# Reading a Helical Surface, Mutation by Mutation

The surface this binder covers is largely helical: a greasy stretch of aromatic, aliphatic and glycine residues, bordered by lysines and an arginine. It belongs to a 2TM domain-containing protein from a Saprospiraceae bacterium. All structures and outcomes here come from computation, and no affinity has been measured.

Target sequence: MNDSDKRFKERWDSIRNGGRIRYALVHGAGFGFAVFVIINLWYLNDKSFSEVYLNQRAFEQMLTMVFAGILGYGTIKWWMNEKIYRKIENNENKKP

Starting binder, 63 residues: FKLSPEERRATAEAARDIYNYLIDALNSDEPFGSPGQPTPDEQEGLRDELIALIIILVADAAN

Co-folded model of the target and the binder:
């Protein structure tokens, strides 16, 4: 096992111990919020900060994107990280 | 915010392409980091990009 694979296993092990829901709520929500912020940035070219971010439509969009981030990290990203973990272990064990 | 039909299709196709690339890497018997195989770090970036595209598509559909 090379250093890159070992580092991934140790990091993912640590995250797994915190639980799937904690991962989704911390990293997923943060990522969803970042995407919300970035995708609306260019409306500031034409509008004030309040018009872009401090209104009911922006709030609903933020909630939708944060929620989608939680689900995406809690399902797709969690599942793919588990598959990577298994592939690293299988490569070490040539006789599974 | 709103995606045109063209932008929505392009976003969905990009997500599909990233997904297929990641699945091919996971199904390969070659070690991560080999020629043509992404490292775990490269795969993490691609997973984040995939999730971002999905978030955008969901927000567009909900809008």
């Amino acid at each position: 096992m090379n250093d890159s694979d070992k580092r991934f296993k140790e990091r993912w092990d640590s995250i797994r111990n915190g639980g799937r829901i904690r991962y989704a709520l911390v990293h997923g929500a943060g990522f969803g919020f970042a995407v919300f912020v970035i995708i609306n940035l260019w409306y500031l070219n034409d509008k004030s900060f309040s018009e872009v971010y401090l209104n009911q439509r922006a709030f609903e969009q933020m909630l939708t994107m944060v929620f989608a981030g939680i689900l995406g990290y809690g399902t797709i990203k969690w599942w793919m990280n588990e598959k990577i973990y298994r592939k690293i272990e299988n490569n070490e064990n040539k006789k599974p | 915010f709103k995606l045109s039909p063209e932008e929505r299709r392009a976003t969905a196709e990009a997500a599909r392409d990233i997904y297929n690339y990641l699945i091919d890497a996971l199904n390969s018997d070659e070690p991560f980091g080999s020629p043509g195989q992404p490292t775990p770090d490269e795969q993490e970036g691609l997973r984040d990009e995939l999730i971002a595209l999905i978030i955008i598509l969901v927000a567009d559909a909900a809008n």

The binder's second helix lies along target F31, V35, M65, A68 and Y73, while its first helix and the following loop meet target M80, I84 and K87. Each mutant is made from, and compared with, the parent: the best design up to that point.

## D29->L

Binder D29, in the connecting loop, only grazes target N91. How does the D29->L mutant bind compared with the parent?

Prediction: Far more weakly. The mutant cannot be placed reliably on the target. So slight a contact does not explain this; perhaps aspartate supports the loop's shape. The parent stays.

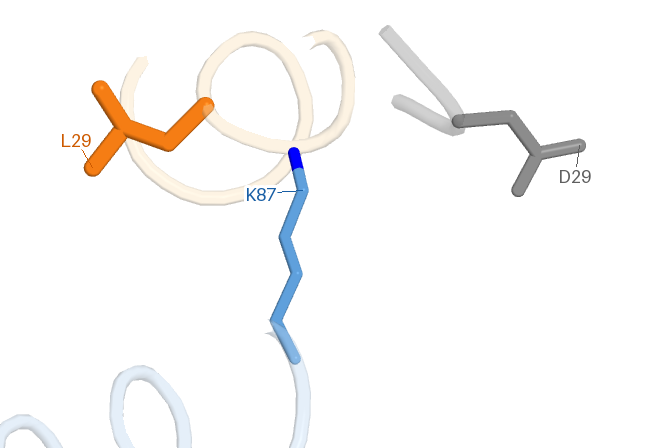
D29->L overlaid on the parent's pose near target K87, with the old side chain gray, the new one orange and target residues blue. Throughout, dashed lines are the polar contacts of just the one model drawn; the discussion ignores those that don't recur across predictions.

## F1->M/I55->L

Binder F1, at the N-terminus, touches target I39, Y43 and Q61. Binder I55, in the second helix, rests against target F31, V35, M65, A68 and G69. What is the impact of F1->M/I55->L on binding?

Prediction: Negligible, most likely. M1 keeps only target I39, and L55 keeps target F31, V35 and A68. Both remain hydrophobic, though a neutral pair can hide opposing effects. Neither is kept.

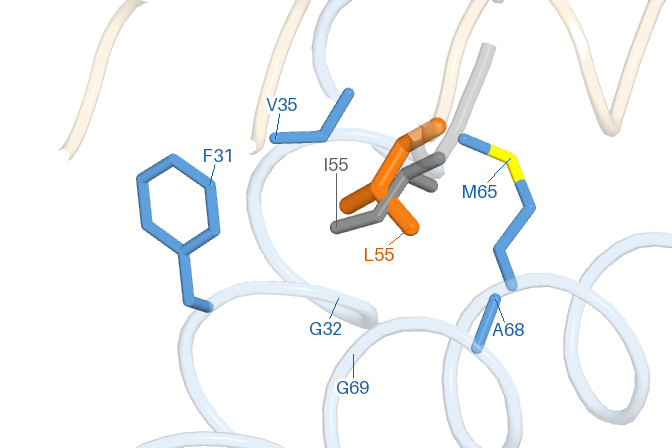
I55->L among target F31, V35, M65, A68 and G69.

## L50->M

Binder L50, in the second helix, brushes target I76 and M80. Is the interaction likely to be reinforced by L50->M?

Prediction: No, it is likely left as is. Methionine skims the same residues, suggesting a peripheral position where either greasy side chain serves. The parent is unchanged.

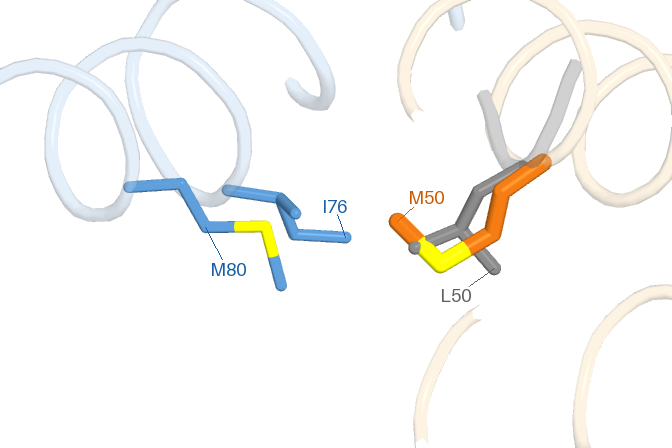
L50->M beside target I76 and M80.

## I55->V

Binder I55 sits in the greasy patch running from target F31 and V35 to M65, A68 and G69. Should I55->V bind worse than the parent?

Prediction: No, about the same. The shorter valine retains target V35, M65 and A68, apparently enough nonpolar contact for this patch. Isoleucine stays.

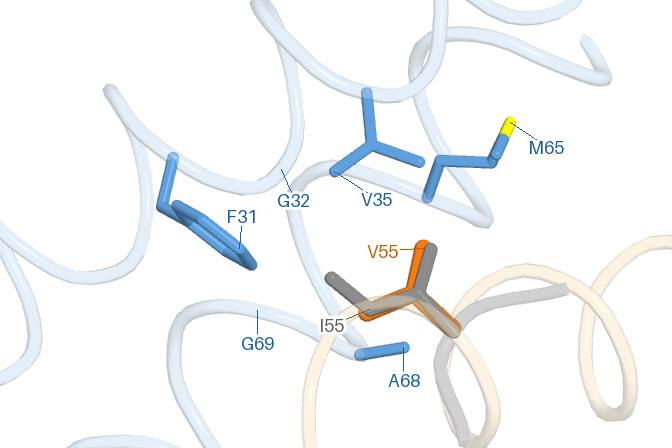
I55->V facing target F31, V35, M65, A68 and G69.

## I51->R

Binder I51, midway along the second helix, nestles against target F31, G72, Y73 and I76. Does I51->R improve binding?

Prediction: No, it makes binding much worse. No dependable bound arrangement emerges. Arginine probably forces a long, charged group into a snug nonpolar site, close to the like-charged target K77. The mutation is dropped.

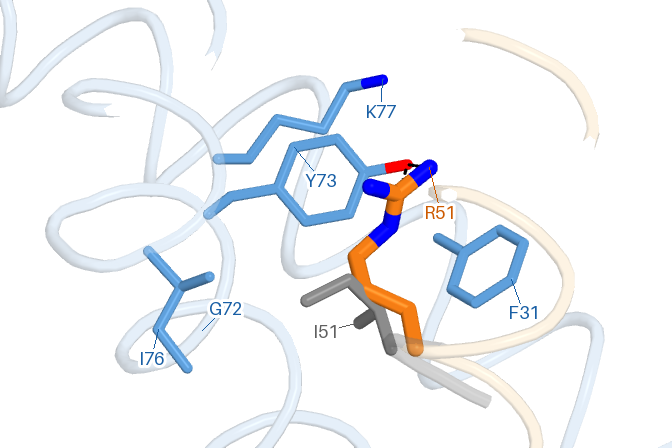
I51->R amid target F31, G72, Y73, I76 and K77.

## S28->P/F32->Y

In the binder's loop, the S28 backbone hydrogen-bonds to target K87, and F32 leans on target I84, K87 and I88. True or false: S28->P/F32->Y costs the binder some binding.

Prediction: False; binding is retained. P28 loses its hold on the target, while Y32 trades target I84 for D5. The loop seems able to accommodate both, but the parent stands.

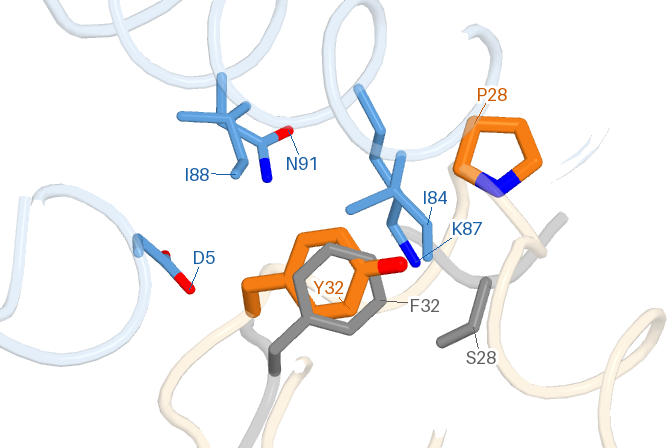
S28->P/F32->Y near target D5, I84, K87, I88 and N91.

## S28->P

Now take binder S28 alone, with its backbone bond to target K87. How does the S28->P mutant compare with the parent?

Prediction: It binds about as well. Proline makes no lasting contact, but the backbone of binder N27 picks up target K87, which may compensate. Serine stays.

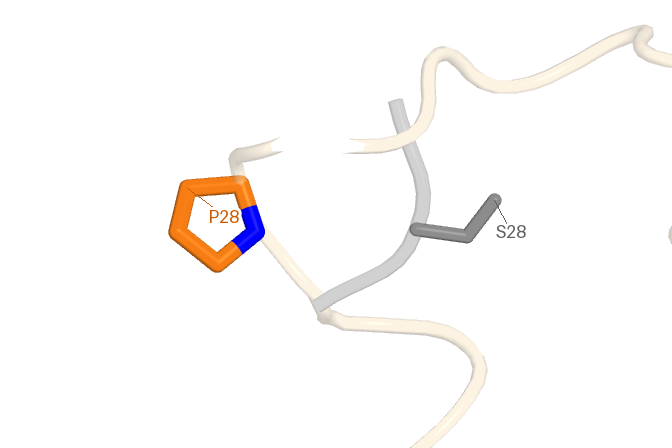
S28->P with the old binder overlaid on the new pose, and no target residue near enough to draw.

## L26->K/I55->Q

Binder L26, late in the first helix, lies against target K83 and I84; binder I55 fills the patch around target V35 and A68. What effect does L26->K/I55->Q have on binding?

Prediction: Strongly negative, most likely. The complex has no trustworthy pose. Both mutations put polar groups where hydrocarbon meets the target, so either or both could be responsible. Neither is kept.

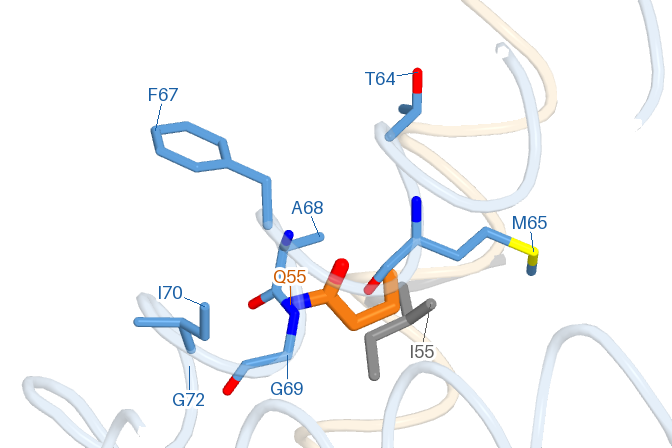
I55->Q overlaid on the parent's pose, near target M65, A68, G69 and G72.

## F32->S

Binder F32 lays its ring against target I84, K87 and I88. Is F32->S likely to strengthen the interaction?

Prediction: No, it likely changes little. Serine gives up that packing and hydrogen-bonds to target D5. With tyrosine also tolerated, this loop position seems not to depend on phenylalanine. The parent remains.

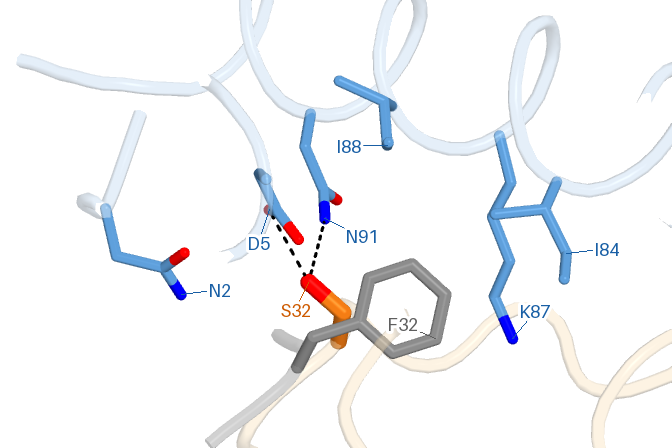
F32->S with target N2, D5, I84, K87 and I88.

## F1->M

Return to binder F1, whose ring meets target I39, Y43 and Q61. Should F1->M, on its own, bind worse than the parent?

Prediction: No, it should bind far better. Methionine touches only target I39, so the contacts do not explain the gain; a flexible side chain may simply settle more easily here. The earlier neutral pairing suggests that I55->L cancels the benefit. This mutant becomes the parent.

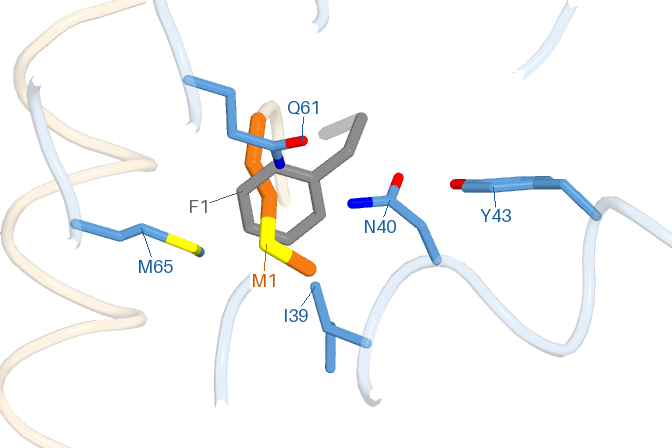
F1->M near target I39, Y43, Q61 and M65.

## L26->K/A52->L

Binder L26 contacts target K83 and I84, and binder A52, in the second helix, sits against target F31. Does L26->K/A52->L improve binding?

Prediction: No, binding becomes much worse. The binder's placement turns uncertain. Lysine may be repelled by target K83 and K87, and leucine may crowd target F31. Both poorly faring pairs share L26->K, but neither isolates it. The parent stays.

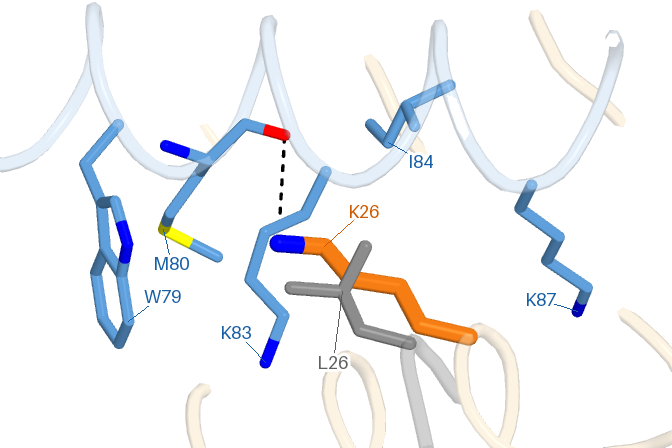
L26->K beside target W79, M80, K83, I84 and K87.

## L26->V/E44->V

Binder L26 rests on target K83 and I84, while binder E44, in the second helix, forms salt bridges with target R11 and K77. True or false: L26->V/E44->V sacrifices some binding.

Prediction: True, and much is lost. V26 reaches only target K83, and V44 has no persistent contact, although binder D41 now pairs with target R11. Reduced packing and lost charge pairing could each contribute. Both mutations are discarded.

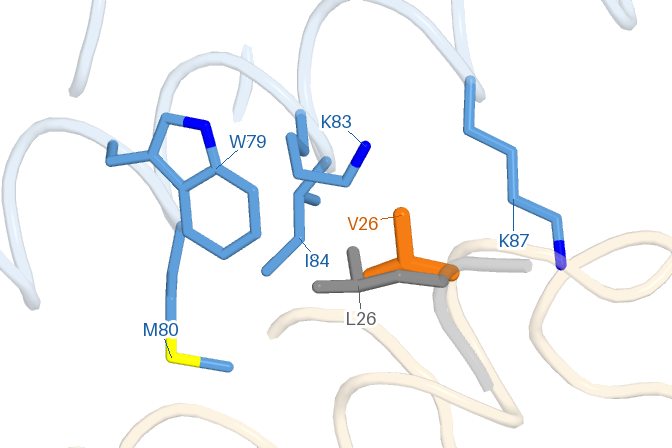
L26->V near target M80, K83, I84 and K87.

## I23->H

In the current parent, binder I23 in the first helix touches target W79. How does the I23->H mutant bind by comparison?

Prediction: More weakly. Histidine fails to hold any target residue. Its more polar ring is probably a poorer partner for tryptophan than isoleucine's hydrocarbon. Isoleucine is retained.

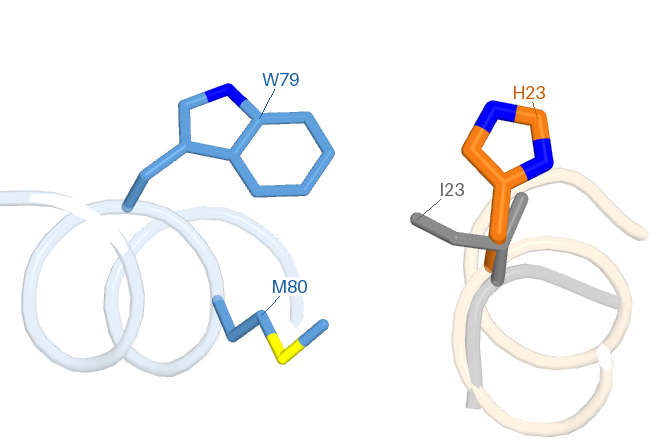
I23->H next to target W79 and M80.

## Q43->W/A59->L

Along the binder's second helix, Q43 touches target I84 and A59 touches target M65. How would you describe the impact of Q43->W/A59->L?

Prediction: Very negative, most likely. No convincing complex is modelled. Both side chains grow and may wedge the helix away from the target, but we cannot apportion the damage. The parent is unchanged.

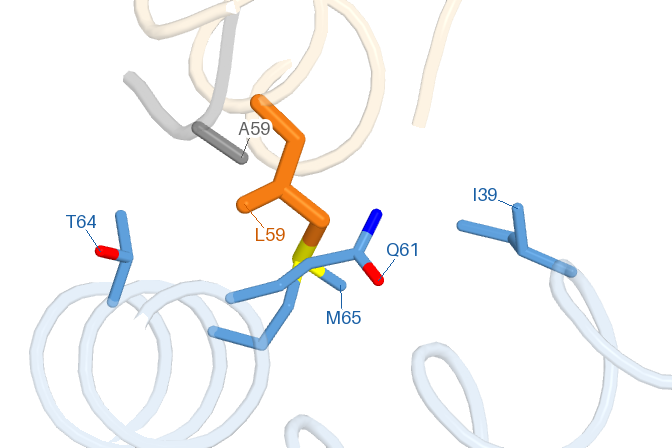
A59->L near target I39, Q61, T64 and M65.

## L26->N

Here binder L26, the partner of target K83 and I84, changes alone. Is the interaction likely to be reinforced by L26->N?

Prediction: No, it is likely undermined. Asparagine is similar in size but polar, and only skims those residues. Leucine's nonpolar reach seems to matter, consistent with the pairs containing lysine or valine here. Leucine stays.

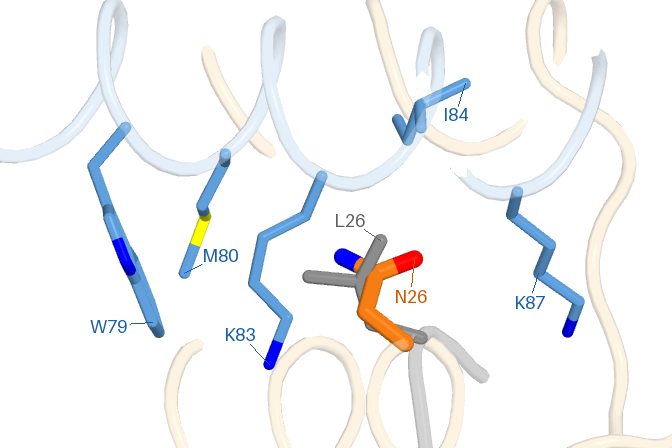
L26->N facing target M80, K83, I84 and K87.

## I23->A

Consider again binder I23 and its contact with target W79. Should I23->A bind worse than the parent?

Prediction: Yes, worse. Alanine loses that contact. Together with the histidine mutant, this suggests the position needs both length and hydrophobic character. The mutation is dropped.

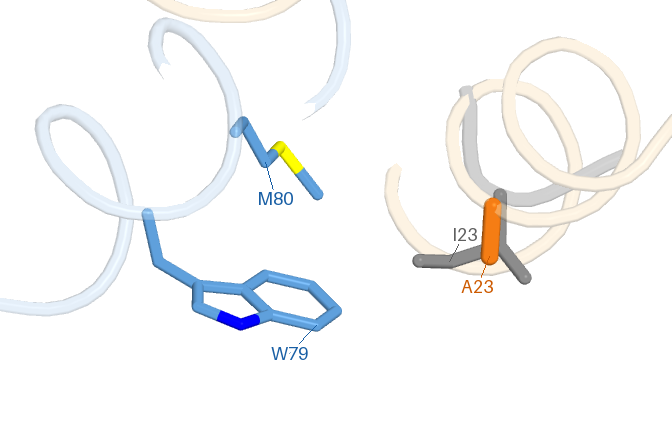
I23->A alongside target W79 and M80.

## P40->A

Binder P40 begins the second helix and, in the current parent, touches target D5, F8 and I84. Does P40->A improve binding?

Prediction: Yes. Alanine keeps target F8 and adds a backbone hydrogen bond to target S4, plausibly because it has the amide hydrogen that proline lacks. The backbone of binder F32 also bonds to target N2, though binder E44 loses its salt bridge with target K77. This mutant is the new parent.

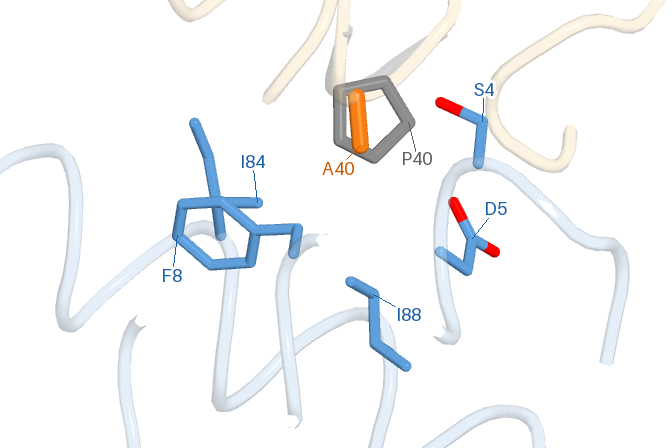
P40->A near target S4, D5, F8 and I84.

## A25->V/R47->I

Binder A25, in the first helix, bonds through its backbone to target K87. Binder R47, in the second, lies against target K77, M80 and I84 and hydrogen-bonds to target N81. True or false: A25->V/R47->I costs the binder some binding.

Prediction: False; it gains binding. V25 preserves the backbone bond. I47 keeps target K77 and M80 while giving up N81 and I84, and binder E44 now nestles against target F8 and K77. Removing a positive charge beside target K77 may help, but neither mutation is tested alone. Both are carried forward.

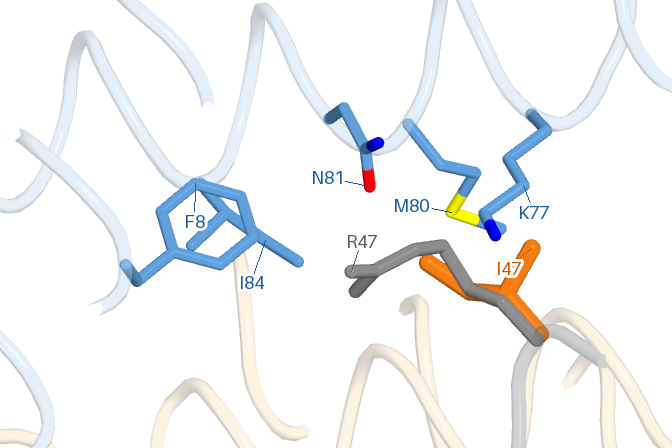
R47->I among target F8, K77, M80, N81 and I84.

## What this target asks of a binder

The best design overall carries F1->M/A25->V/P40->A/R47->I. It is predicted to bind far better than the starting binder, with a confidently modelled interface.

Final sequence: MKLSPEERRATAEAARDIYNYLIDVLNSDEPFGSPGQPTADEQEGLIDELIALIIILVADAAN

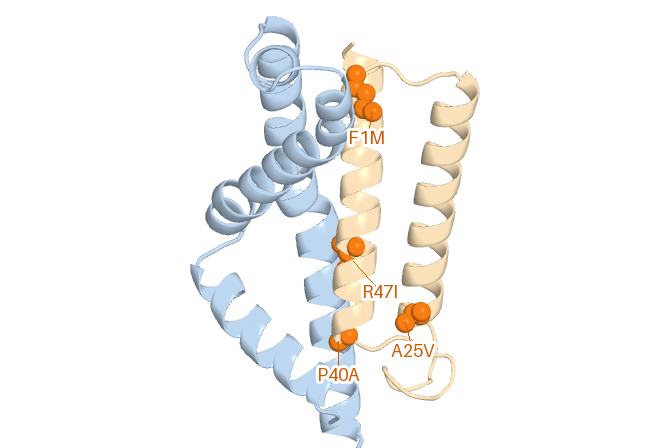
The final complex, with the target pale blue, the binder pale orange and the side chains changed from the start as orange spheres.

The predictions favor a hydrophobic center on the binder's second helix: I51 against target F31, G72 and Y73, and an aliphatic residue, with isoleucine a safe choice, at binder 55 over target V35, M65 and A68. On the first helix, they favor sizeable nonpolar side chains, with binder I23 on target W79 and binder L26 on target K83 and I84. Methionine is preferred at binder 1, alanine at 40, and valine at 25 together with isoleucine at 47.

Around this center, the binder's acidic residues meet the target's positive charges: D41 pairs with target R7 and R11, E44 with target R11 and K77, and D48 with target K77. None is tested alone. Backbone bonds from the binder engage target K87 and S4, while binder positions 28, 32 and 50 tolerate the replacements tried.

The predictions argue against arginine at binder 51, asparagine at 26, histidine or alanine at 23, and leucine at 29, even though D29 scarcely meets the target. On the weaker evidence of paired mutations, they also discourage lysine or valine at binder 26, glutamine at 55, losing the acid at 44, and added bulk at 43, 52 or 59.